# A nanobody against platelet-activating factor acetylhydrolase IB subunit alpha1

The target is the alpha1 subunit of platelet-activating factor acetylhydrolase IB, and the binder is a nanobody, a single antibody domain with three binding loops, CDR1 to CDR3.

Target sequence: MSAESSNPAATPTPCEDTQGDGRWMSLHNGFVSYSKDKEPDVLFVGDSLVQLMHQFGIWRQLFSPLHCLNFGVGGDATQHVLWRLSNGELDNISPKVVVLWVGTNNHGHTAEQICGGIMAIVQVIHNKLPHAQTLVLGLLPRGKMPNPLRERNANVNKLVEDALSSLPYAHFLNVDPDHCFKAFKTSHYHMSSF

Starting nanobody: QVQLQESGGGLVQAGGSLRLSCAASGRFIIILAAGWFRQAPGKEREFVAAISLLFGSTNYADSVKGRFTISRDNAKNTVYLQMNSLKPEDTAVYYCAALVLTSSGKPSPYWGQGTQVTVSS

Computed backbone of the complex, before any changes:
């Protein structure tokens, strides 16, 4: 799947102002402005899951505001994040790590399209921040019972993990609680070099 | 850069309790998950308990479920293992481990040096 194909998930698109209040663009412009005097070590970017992380007390204890920026916007899909990062949000910062968490809101898109969108975002980050490492978080299962969106999100995770495996500047982490410790559990065989 | 330090091990009678601590230090660290492993004499290292710091979910080996509790201190970079109703078969060196995101961008495991727990009958 290529970002150059006619893939709406990989085509930078500003969010439609359906409520007529300019809220989305105002948030974006705020991030651009807020970044101008900051030297973050870590940038978080994505949708409401990223946005809400910043508001929890655990977040503030784990991710000092002096070391992290949070560019989460509720409801964003891959094409919206792609637009924001292509239009100023990365221009004034040099984080060492960018954490990307987006794709669950790509309503009507296939897993292949969403993977293409995520990969286009990874490419923009690398082009603008060639010294940064990108960590892509896997999508969470939606609902507790099997359903088409739950299956789509799992397929996105498989596709993205495979696509990132050959890149030295991007990494995948499955954040599903049942899989969160996979690398952790398998690494116990490597304890000889501490 | 990343360092994990266990404490709280020692000798205790069967039925007793111990609390192990694991303090993490280093520049630019984000701990994603932490846990405990143990190794008894003549046995392979085995999983004991883990906690996801992003979600707060926990996972326990069947042999310790209901007796051991993994937790964290919200104000500190420290993970705990509360071990209750200890049995002689819990005797082992206990290792703290953490899945840590550093500036390398790849979440990687780090291990402490271990602390001895001895449960006398």
């Amino acid at each position: 799947m290529s970002a150059e194909s006619s893939n709406p998930a990989a085509t930078p698109t500003p969010c439609e102002d359906t409520q007529g209040d300019g809220r989305w663009m105002s948030l974006h412009n705020g991030f651009v402005s807020y970044s101008k005097d900051k030297e973050p070590d870590v940038l978080f970017v994505g949708d409401s899951l990223v946005q809400l992380m910043h508001q929890f007390g655990i977040w503030r204890q784990l991710f000092s505001p002096l070391h992290c920026l949070n560019f989460g916007v509720g409801g964003d899909a891959t094409q919206h994040v792609l637009w924001r990062l292509s239009n100023g949000e990365l221009d004034n910062i040099s984080p060492k790590v960018v954490v990307l968490w987006v794709g669950t809101n790509n309503h009507g898109h296939t897993a292949e399209q969403i993977c293409g969108g995520i990969m286009a975002i990874v490419q923009v980050i690398h082009n603008k921040l060639p010294h940064a490492q990108t960590l892509v978080l896997g999508l969470l299962p939606r609902g507790k019972m099997p359903n088409p969106l739950r299956e789509r999100n799992a397929n996105v995770n498989k596709l993205v993990e495979d696509a990132l495996s050959s890149l030295p500047y991007a990494h995948f982490l499955n954040v599903d609680p049942d899989h969160c410790f996979k690398a952790f559990k398998t690494s116990h065989y490597h304890m000889s070099s501490f | 850069q990343v360092q994990l330090q266990e404490s709280g091990g020692g000798l205790v009678q069967a039925g007793g309790s111990l609390r192990l601590s694991c303090a993490a230090s280093g520049r630019f660290i984000i701990i994603l998950a932490a846990g405990w492993f143990r190794q008894a004499p003549g046995k392979e290292r085995e999983f004991v308990a883990a906690i996801s710091l992003l979600f707060g979910s926990t996972n326990y080996a069947d042999s310790v479920k209901g007796r051991f509790t993994i937790s964290r201190d919200n104000a500190k970079n420290t993970v705990y293992l509360q071990m209750n109703s200890l049995k002689p078969e819990d005797t082992a060196v206990y290792y703290c481990a953490a899945l840590v995101l550093t500036s390398s961008g790849k979440p990687s495991p780090y291990w402490g040096q271990g602390t001895q727990v001895t449960v006398s009958s």

Residues are numbered sequentially along each chain, not by an antibody scheme. Every structure and outcome here is a computed prediction, and none has been tested by experiment.

The starting design covers a largely hydrophobic surface. In CDR1, Phe28 lies against the target's Asp41, Val42, Lys96 and Val97. In CDR2, Phe55 meets target Trp101, Leu140 and Val175. CDR3 crosses the strands bearing target Leu135 and Leu173, while framework residues Phe37, Phe47 and Trp111 rest along the helical stretch around target Phe184 and His188.

Each step makes substitutions in the template, meaning the best nanobody so far, and is judged against it. The template stays the same unless a variant outperforms it.

## CDR2 and its neighbours around target Phe181

Q: What happens when Ser57 changes to Ala in CDR2?

A: Predicted affinity increases, and this variant becomes the template. Ser57 touches target Pro177, while alanine reaches both Pro177 and Phe181. Removing a hydroxyl plausibly suits these nonpolar rings. The binder also gains hydrogen bonds from Asn59 to target Lys185 and from the Ser104 backbone to target His171.

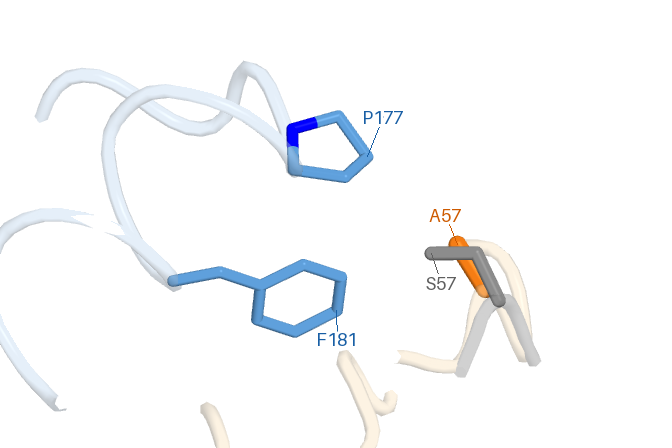
Ser57 to Ala beside target Pro177 and Phe181, with the old side chain gray, the new one orange and target residues blue. Here and below, any dashes link polar atoms that lie close in one sampled model; a bond that most other predictions lack is treated as absent in the text.

Q: How do Ala34 to Val, Ser52 to His, Phe55 to Asp and Thr58 to Ser fare together?

A: Predicted affinity falls, and the pose shifts. His52 hydrogen-bonds to the backbone of target Val175, but Asp55 keeps none of phenylalanine's contacts with target Trp101, Leu140, Val175 and Pro177. A carboxylate is probably a poor match for that oily patch. Val34 and Ser58 make no steady contact.

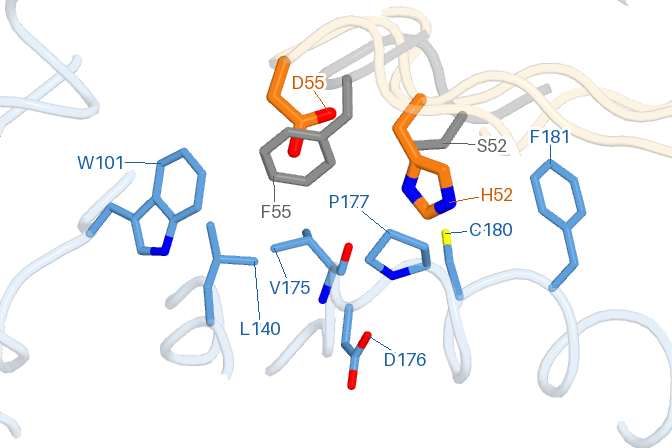
Ser52 to His and Phe55 to Asp near target Trp101, Leu140, Val175, Pro177 and Phe181.

Q: What about Leu32 to Phe, Ala34 to Phe, Asn59 to Met and Gly105 to Thr?

A: Predicted affinity drops sharply, and the binder cannot be placed with confidence. Methionine cannot reproduce Asn59's hydrogen bond to target Lys185, and the other substitutions add bulk where contact is light. Either could matter, but without a reliable structure the cause stays open.

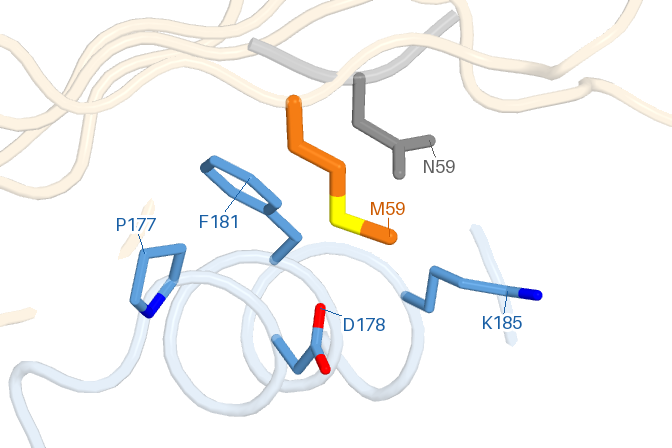
Asn59 to Met with target Pro177, Asp178, Phe181 and Lys185.

Q: Does the picture change with Leu54 to Ala, Thr58 to Leu and Gly105 to Tyr?

A: This variant also underperforms badly in silico, with no dependable pose. In the template, Leu54 leans on target Val175, Thr58 grazes target Phe181, and Gly105 skims the target's strands. Lost contact at 54 or crowding at 105 is conceivable, though neither is demonstrated.

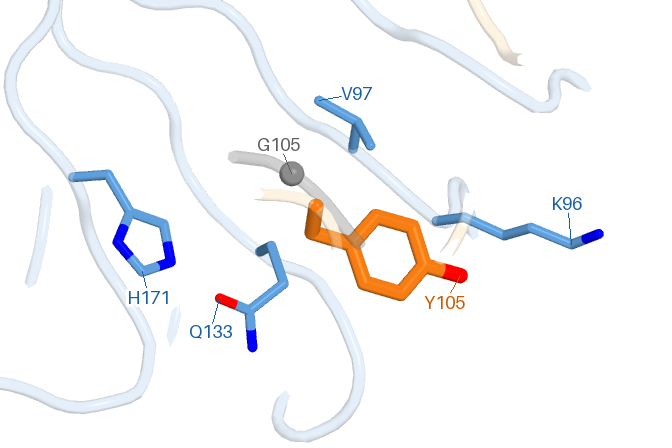
Gly105 to Tyr near target Lys96, Val97, Gln133 and His171.

## CDR1 and the neighbouring loops

Q: What does Ala34 to Met do alone?

A: Predicted affinity is lower. Alanine brushes target Phe184, whereas the longer methionine finds no steady partner. The loop seems to adjust indirectly: binder Phe28 leaves target Asp41, Val42 and Leu66, while binder Ile29 picks up target Val42 and Val97.

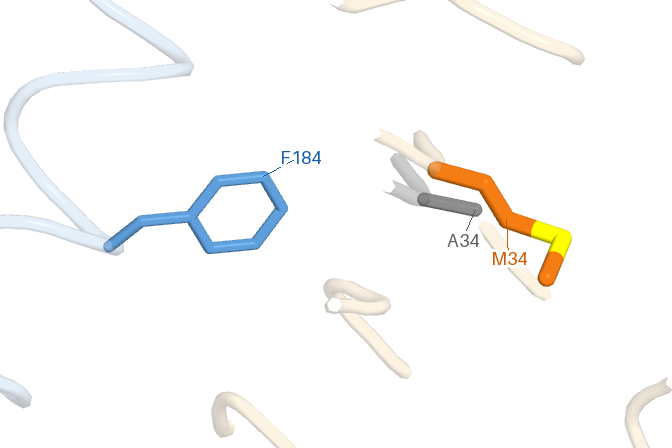
Ala34 to Met beside target Phe184.

Q: Now suppose Phe28 goes to Tyr, Ala33 to Val, Leu54 to Ile and Gly105 to Leu?

A: Predicted affinity rises, and all four are carried into the template, in a shifted pose. Val33 extends alanine's contact with target Phe184 to Cys180 and Phe181. Leu105 settles against target Val97, Gln133 and His171, which glycine only skims. Tyr28 and Ile54 give up their predecessors' packing and touch only lightly. Better filling at 33 and 105 is a reasonable explanation, although neither is tested alone.

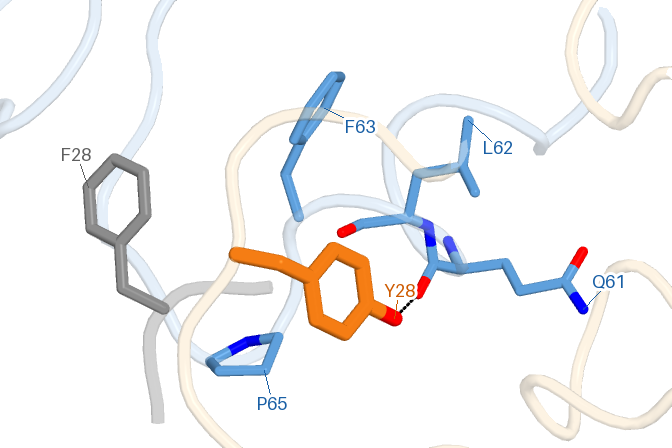
Phe28 to Tyr near target Gln61, Leu62, Phe63 and Pro65, with the old binder laid onto the new pose.

Q: What follows from Tyr28 to Phe, Ile30 to Ala, Leu32 to Lys and Phe55 to Tyr?

A: Predicted affinity decreases. Ala30 loses target Phe63, and Tyr55 retains only Leu140 from the target patch that phenylalanine covers, perhaps because its hydroxyl fits poorly there. Phe28 meets target Gln61 and Lys32 adds a hydrogen bond to the backbone of target Asn174, but these apparently do not compensate.

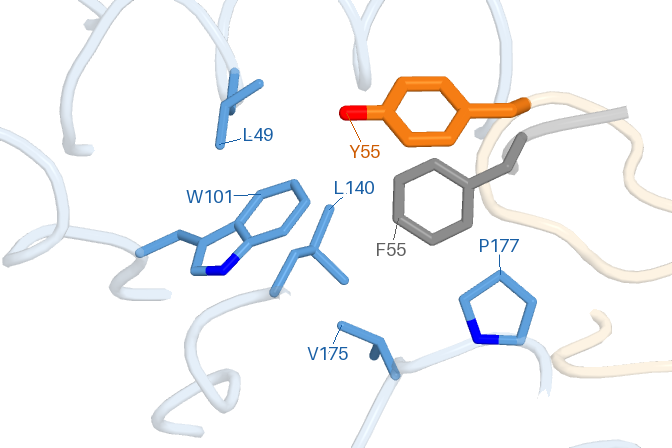
Phe55 to Tyr among target Leu49, Trp101, Leu140, Val175 and Pro177.

## The helical face around target Phe184

Q: How does the binder respond to Pro109 to Met in CDR3?

A: Predicted affinity is about the same, so proline stays. Methionine keeps the contact with target Ser187 and adds Phe184. An extra contact need not bring a net gain, and here greater flexibility might offset it.

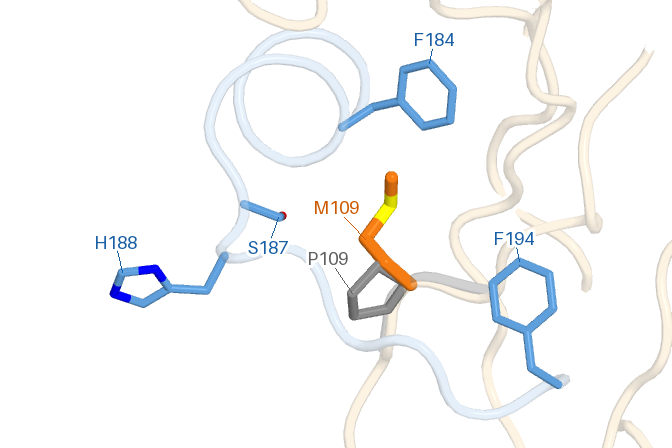
Pro109 to Met near target Phe184, Ser187, His188 and Phe194.

Q: What comes of Ala50 to Ser, Ile51 to Phe and Ala57 to Thr?

A: Predicted affinity is much lower, and the pose moves. Ser50 keeps target Phe181 but loses Phe184, Thr57 loses target Pro177 and Phe181, and Phe51 has no steady contact. Binder Asn59's hydrogen bond to target Lys185 disappears too. As with serine at 57 earlier, hydroxyls may suit this surface less well than alanine's methyl.

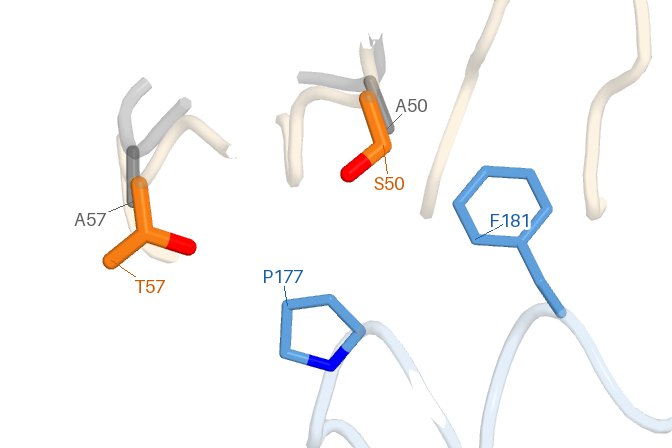
Ala50 to Ser and Ala57 to Thr beside target Pro177 and Phe181, with the old binder laid onto the new pose.

Q: And Tyr28 to Lys, Leu32 to Phe, Ala50 to Ile and Phe55 to Leu?

A: Predicted affinity falls steeply, again with a shifted pose. Lys28 meets target Leu66, Phe32 trades target Cys180 for Leu135, and Ile50 spreads onto target Pro177 and Cys180. Leu55, however, holds only target Leu140, and binder Val33 loses target Phe181. Larger side chains may be displacing the binder, and hydrophobicity alone seems insufficient at 55.

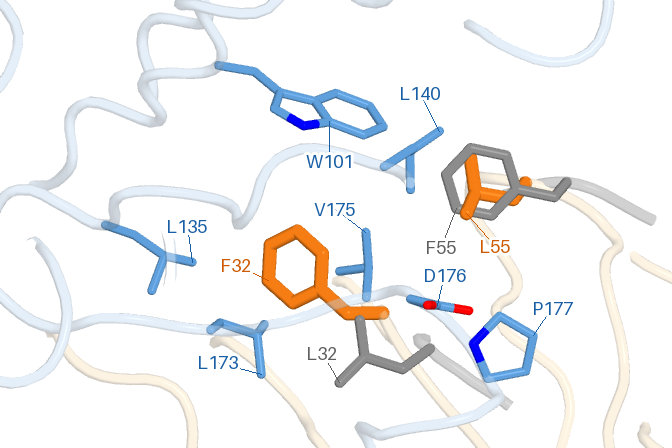
Phe55 to Leu and Leu32 to Phe with target Trp101, Leu135, Leu140, Leu173, Val175 and Pro177.

## CDR1 beside target Trp59 and Pro65

Q: What is the effect of Arg27 to Ala, Ile30 to Leu and Ala34 to Met?

A: The variant outperforms the template in silico and replaces it. Position 27 moves from target Leu66 to Pro65, and Leu30 exchanges target Phe63 for Phe44 and Met53, where its different branching may fit better. Met34 only brushes target Phe184. Since it lowers predicted affinity alone in an earlier template, its presence here is no evidence that it helps.

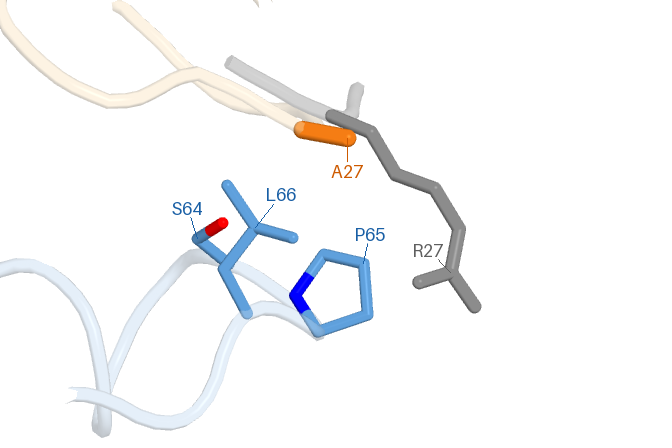
Arg27 to Ala beside target Ser64, Pro65 and Leu66.

Q: Where do Tyr28 to Phe, Ile29 to Val and Pro109 to Met lead?

A: Predicted affinity hardly moves, and the template stands. Phe28 touches target Trp59 in place of Arg60. Val29 keeps target Val42 but loses Val97 and a backbone hydrogen bond to target Arg60, while Met109 again adds target Phe184. The changes may cancel, or each may matter little.

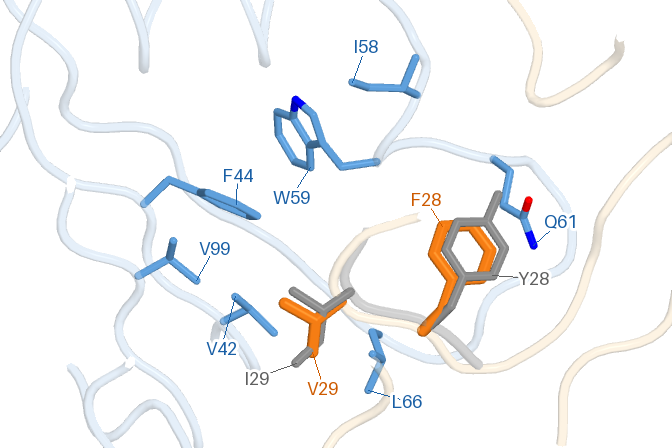
Ile29 to Val and Tyr28 to Phe near target Val42, Phe44, Trp59, Gln61 and Leu66.

Q: What if Tyr28 goes to Glu, Ile29 to Trp, Val33 to Ser and Leu53 to Trp?

A: Predicted affinity decreases greatly. Glu28 makes no steady contact, despite tyrosine's partner being the positively charged target Arg60. Trp29 loses target Val42 and Val97, Trp53 loses target Trp59, and Ser33 only grazes the helix that valine fits against. The tryptophans may be too large for these sites, and serine too small and polar.

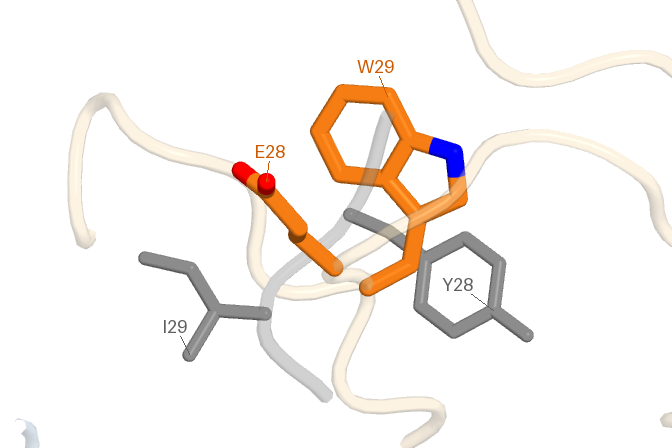
Ile29 to Trp and Tyr28 to Glu, with the old binder laid onto the new pose and no target residue close enough to draw.

## CDR3 and CDR2 along the target's strands and helices

Q: What does Pro109 to Met do alone in this template?

A: Predicted affinity is essentially unchanged, and proline remains. Methionine once more reaches target Phe184, but binder Phe37 loses target Lys185 and binder Trp111 loses target Ser187. Contact seems merely to be redistributed.

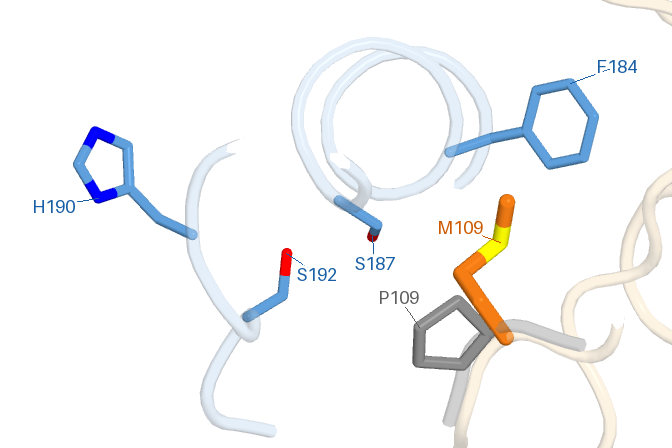
Pro109 to Met with target Phe184, Ser187, His190 and Ser192.

Q: How about Ala57 to Met, Ala98 to Gly, Leu99 to Met and Leu101 to Asp?

A: Predicted affinity falls as the pose shifts. Met57 adds target Pro177, Met99 sits more firmly on target Ala183 and Phe184, and Gly98 remains marginal. Asp101, though, loses both target Leu135 and Leu173. Putting a charge against these leucines is a likely cost.

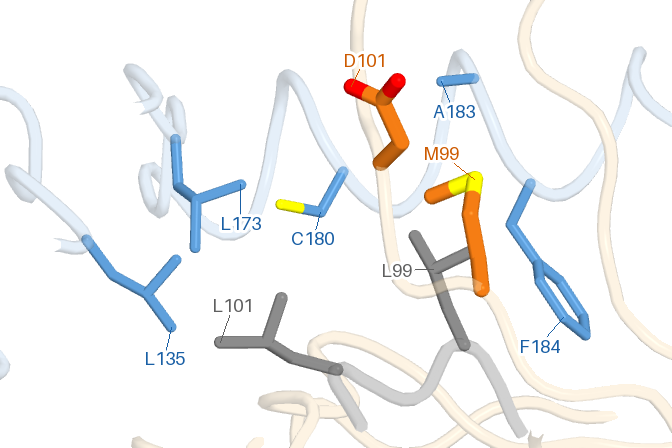
Leu99 to Met and Leu101 to Asp near target Leu135, Leu173, Cys180, Ala183 and Phe184.

Q: What results from Leu32 to Asn, Phe55 to Met, Thr58 to Met and Leu99 to Tyr?

A: The variant underperforms by a wide margin in silico. Met55 keeps target Leu140 and Pro177 but loses Trp101 and Val175, suggesting that a flexible chain cannot stand in for the flat ring. Asn32 still touches target Cys180, Met58 remains peripheral, and Tyr99 meets target Ala183. Binder Leu101 and Pro107 both lose target Leu173, so the damage may be spread across loops.

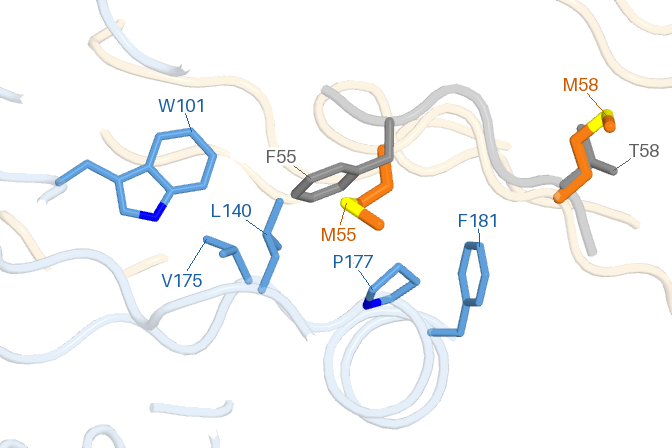
Phe55 to Met and Thr58 to Met with target Trp101, Leu140, Val175, Pro177 and Phe181.

Q: How do Ala27 to Gly, Ser52 to Ala, Leu101 to Ser and Pro107 to Phe compare?

A: Predicted affinity is lower. Ala52 gains target Pro177 and Phe107 gains target Ala183, but Gly27 loses target Pro65 and Ser101 merely grazes target Leu135. Binder Phe55 also slips from target Trp101 and Pro177. Like aspartate, serine at 101 appears to leave the strand leucines poorly covered.

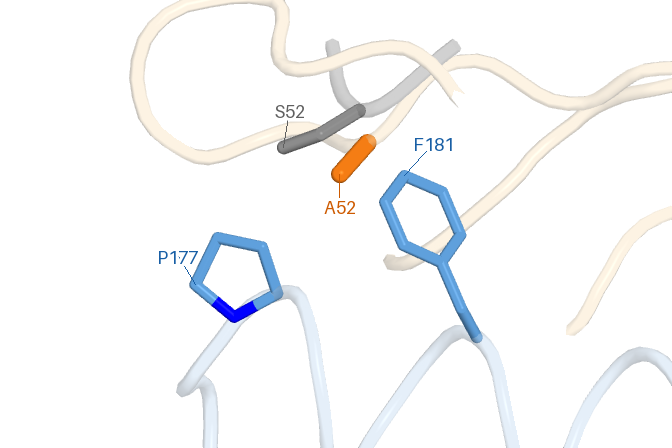
Ser52 to Ala beside target Pro177 and Phe181.

## CDR1 and the base of CDR3

Q: What happens with Tyr28 to Ile, Leu30 to Phe and Ala98 to Glu?

A: Predicted affinity is far lower, and no trustworthy pose emerges. Phenylalanine might crowd Leu30's place against target Phe44 and Met53, and glutamate brings charge near target Phe184. Tyr28's contact with target Arg60 is also at stake, but these remain guesses.

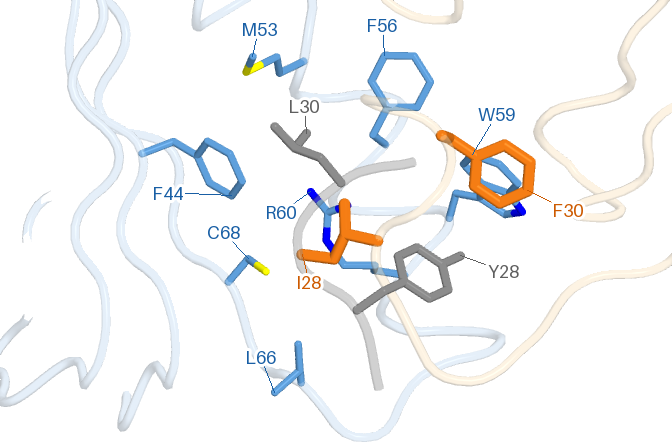
Tyr28 to Ile and Leu30 to Phe near target Phe44, Met53, Trp59 and Arg60, with the variant laid onto the earlier design's pose.

## What this target wants from a binder

The best design overall carries Arg27 to Ala, Phe28 to Tyr, Ile30 to Leu, Ala33 to Val, Ala34 to Met, Leu54 to Ile, Ser57 to Ala and Gly105 to Leu. Its predicted affinity is far higher than the starting design's, and its interface is modelled with confidence.

Final nanobody: QVQLQESGGGLVQAGGSLRLSCAASGAYILILVMGWFRQAPGKEREFVAAISLIFGATNYADSVKGRFTISRDNAKNTVYLQMNSLKPEDTAVYYCAALVLTSSLKPSPYWGQGTQVTVSS

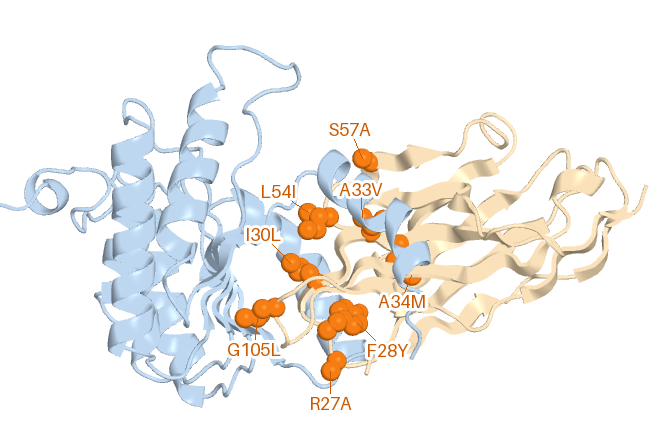
The final complex, with the target pale blue, the binder pale orange and side chains that differ from the start as orange spheres.

The predictions favor closely fitted nonpolar side chains. Around target Phe181 and Phe184, that means the binder's small Ala50 and Ala57 and its modestly larger Val33, supported by framework Phe37 and Phe47 and by Asn59's hydrogen bond to target Lys185. Of these choices, only Ala57 shows a benefit in isolation.

At binder position 55 they favor phenylalanine, spanning target Trp101, Leu140, Val175 and Pro177. Every replacement tried covers less of this patch, though always alongside other substitutions. Medium aliphatic side chains suit the remaining sites: Ile29 against target Val42 and Val97, Leu30 against target Phe44 and Met53, Leu101 across target Leu135 and Leu173, and Leu105 against target Val97, Gln133 and His171. Binder position 109 accepts proline or methionine about equally.

On the same computed evidence, avoid polar or charged replacements at binder positions 33, 55 and 101, hydroxyls at 50 and 57, and large aromatics at 29, 30 and 32. A new contact is worth little if making it loosens those the binder already has.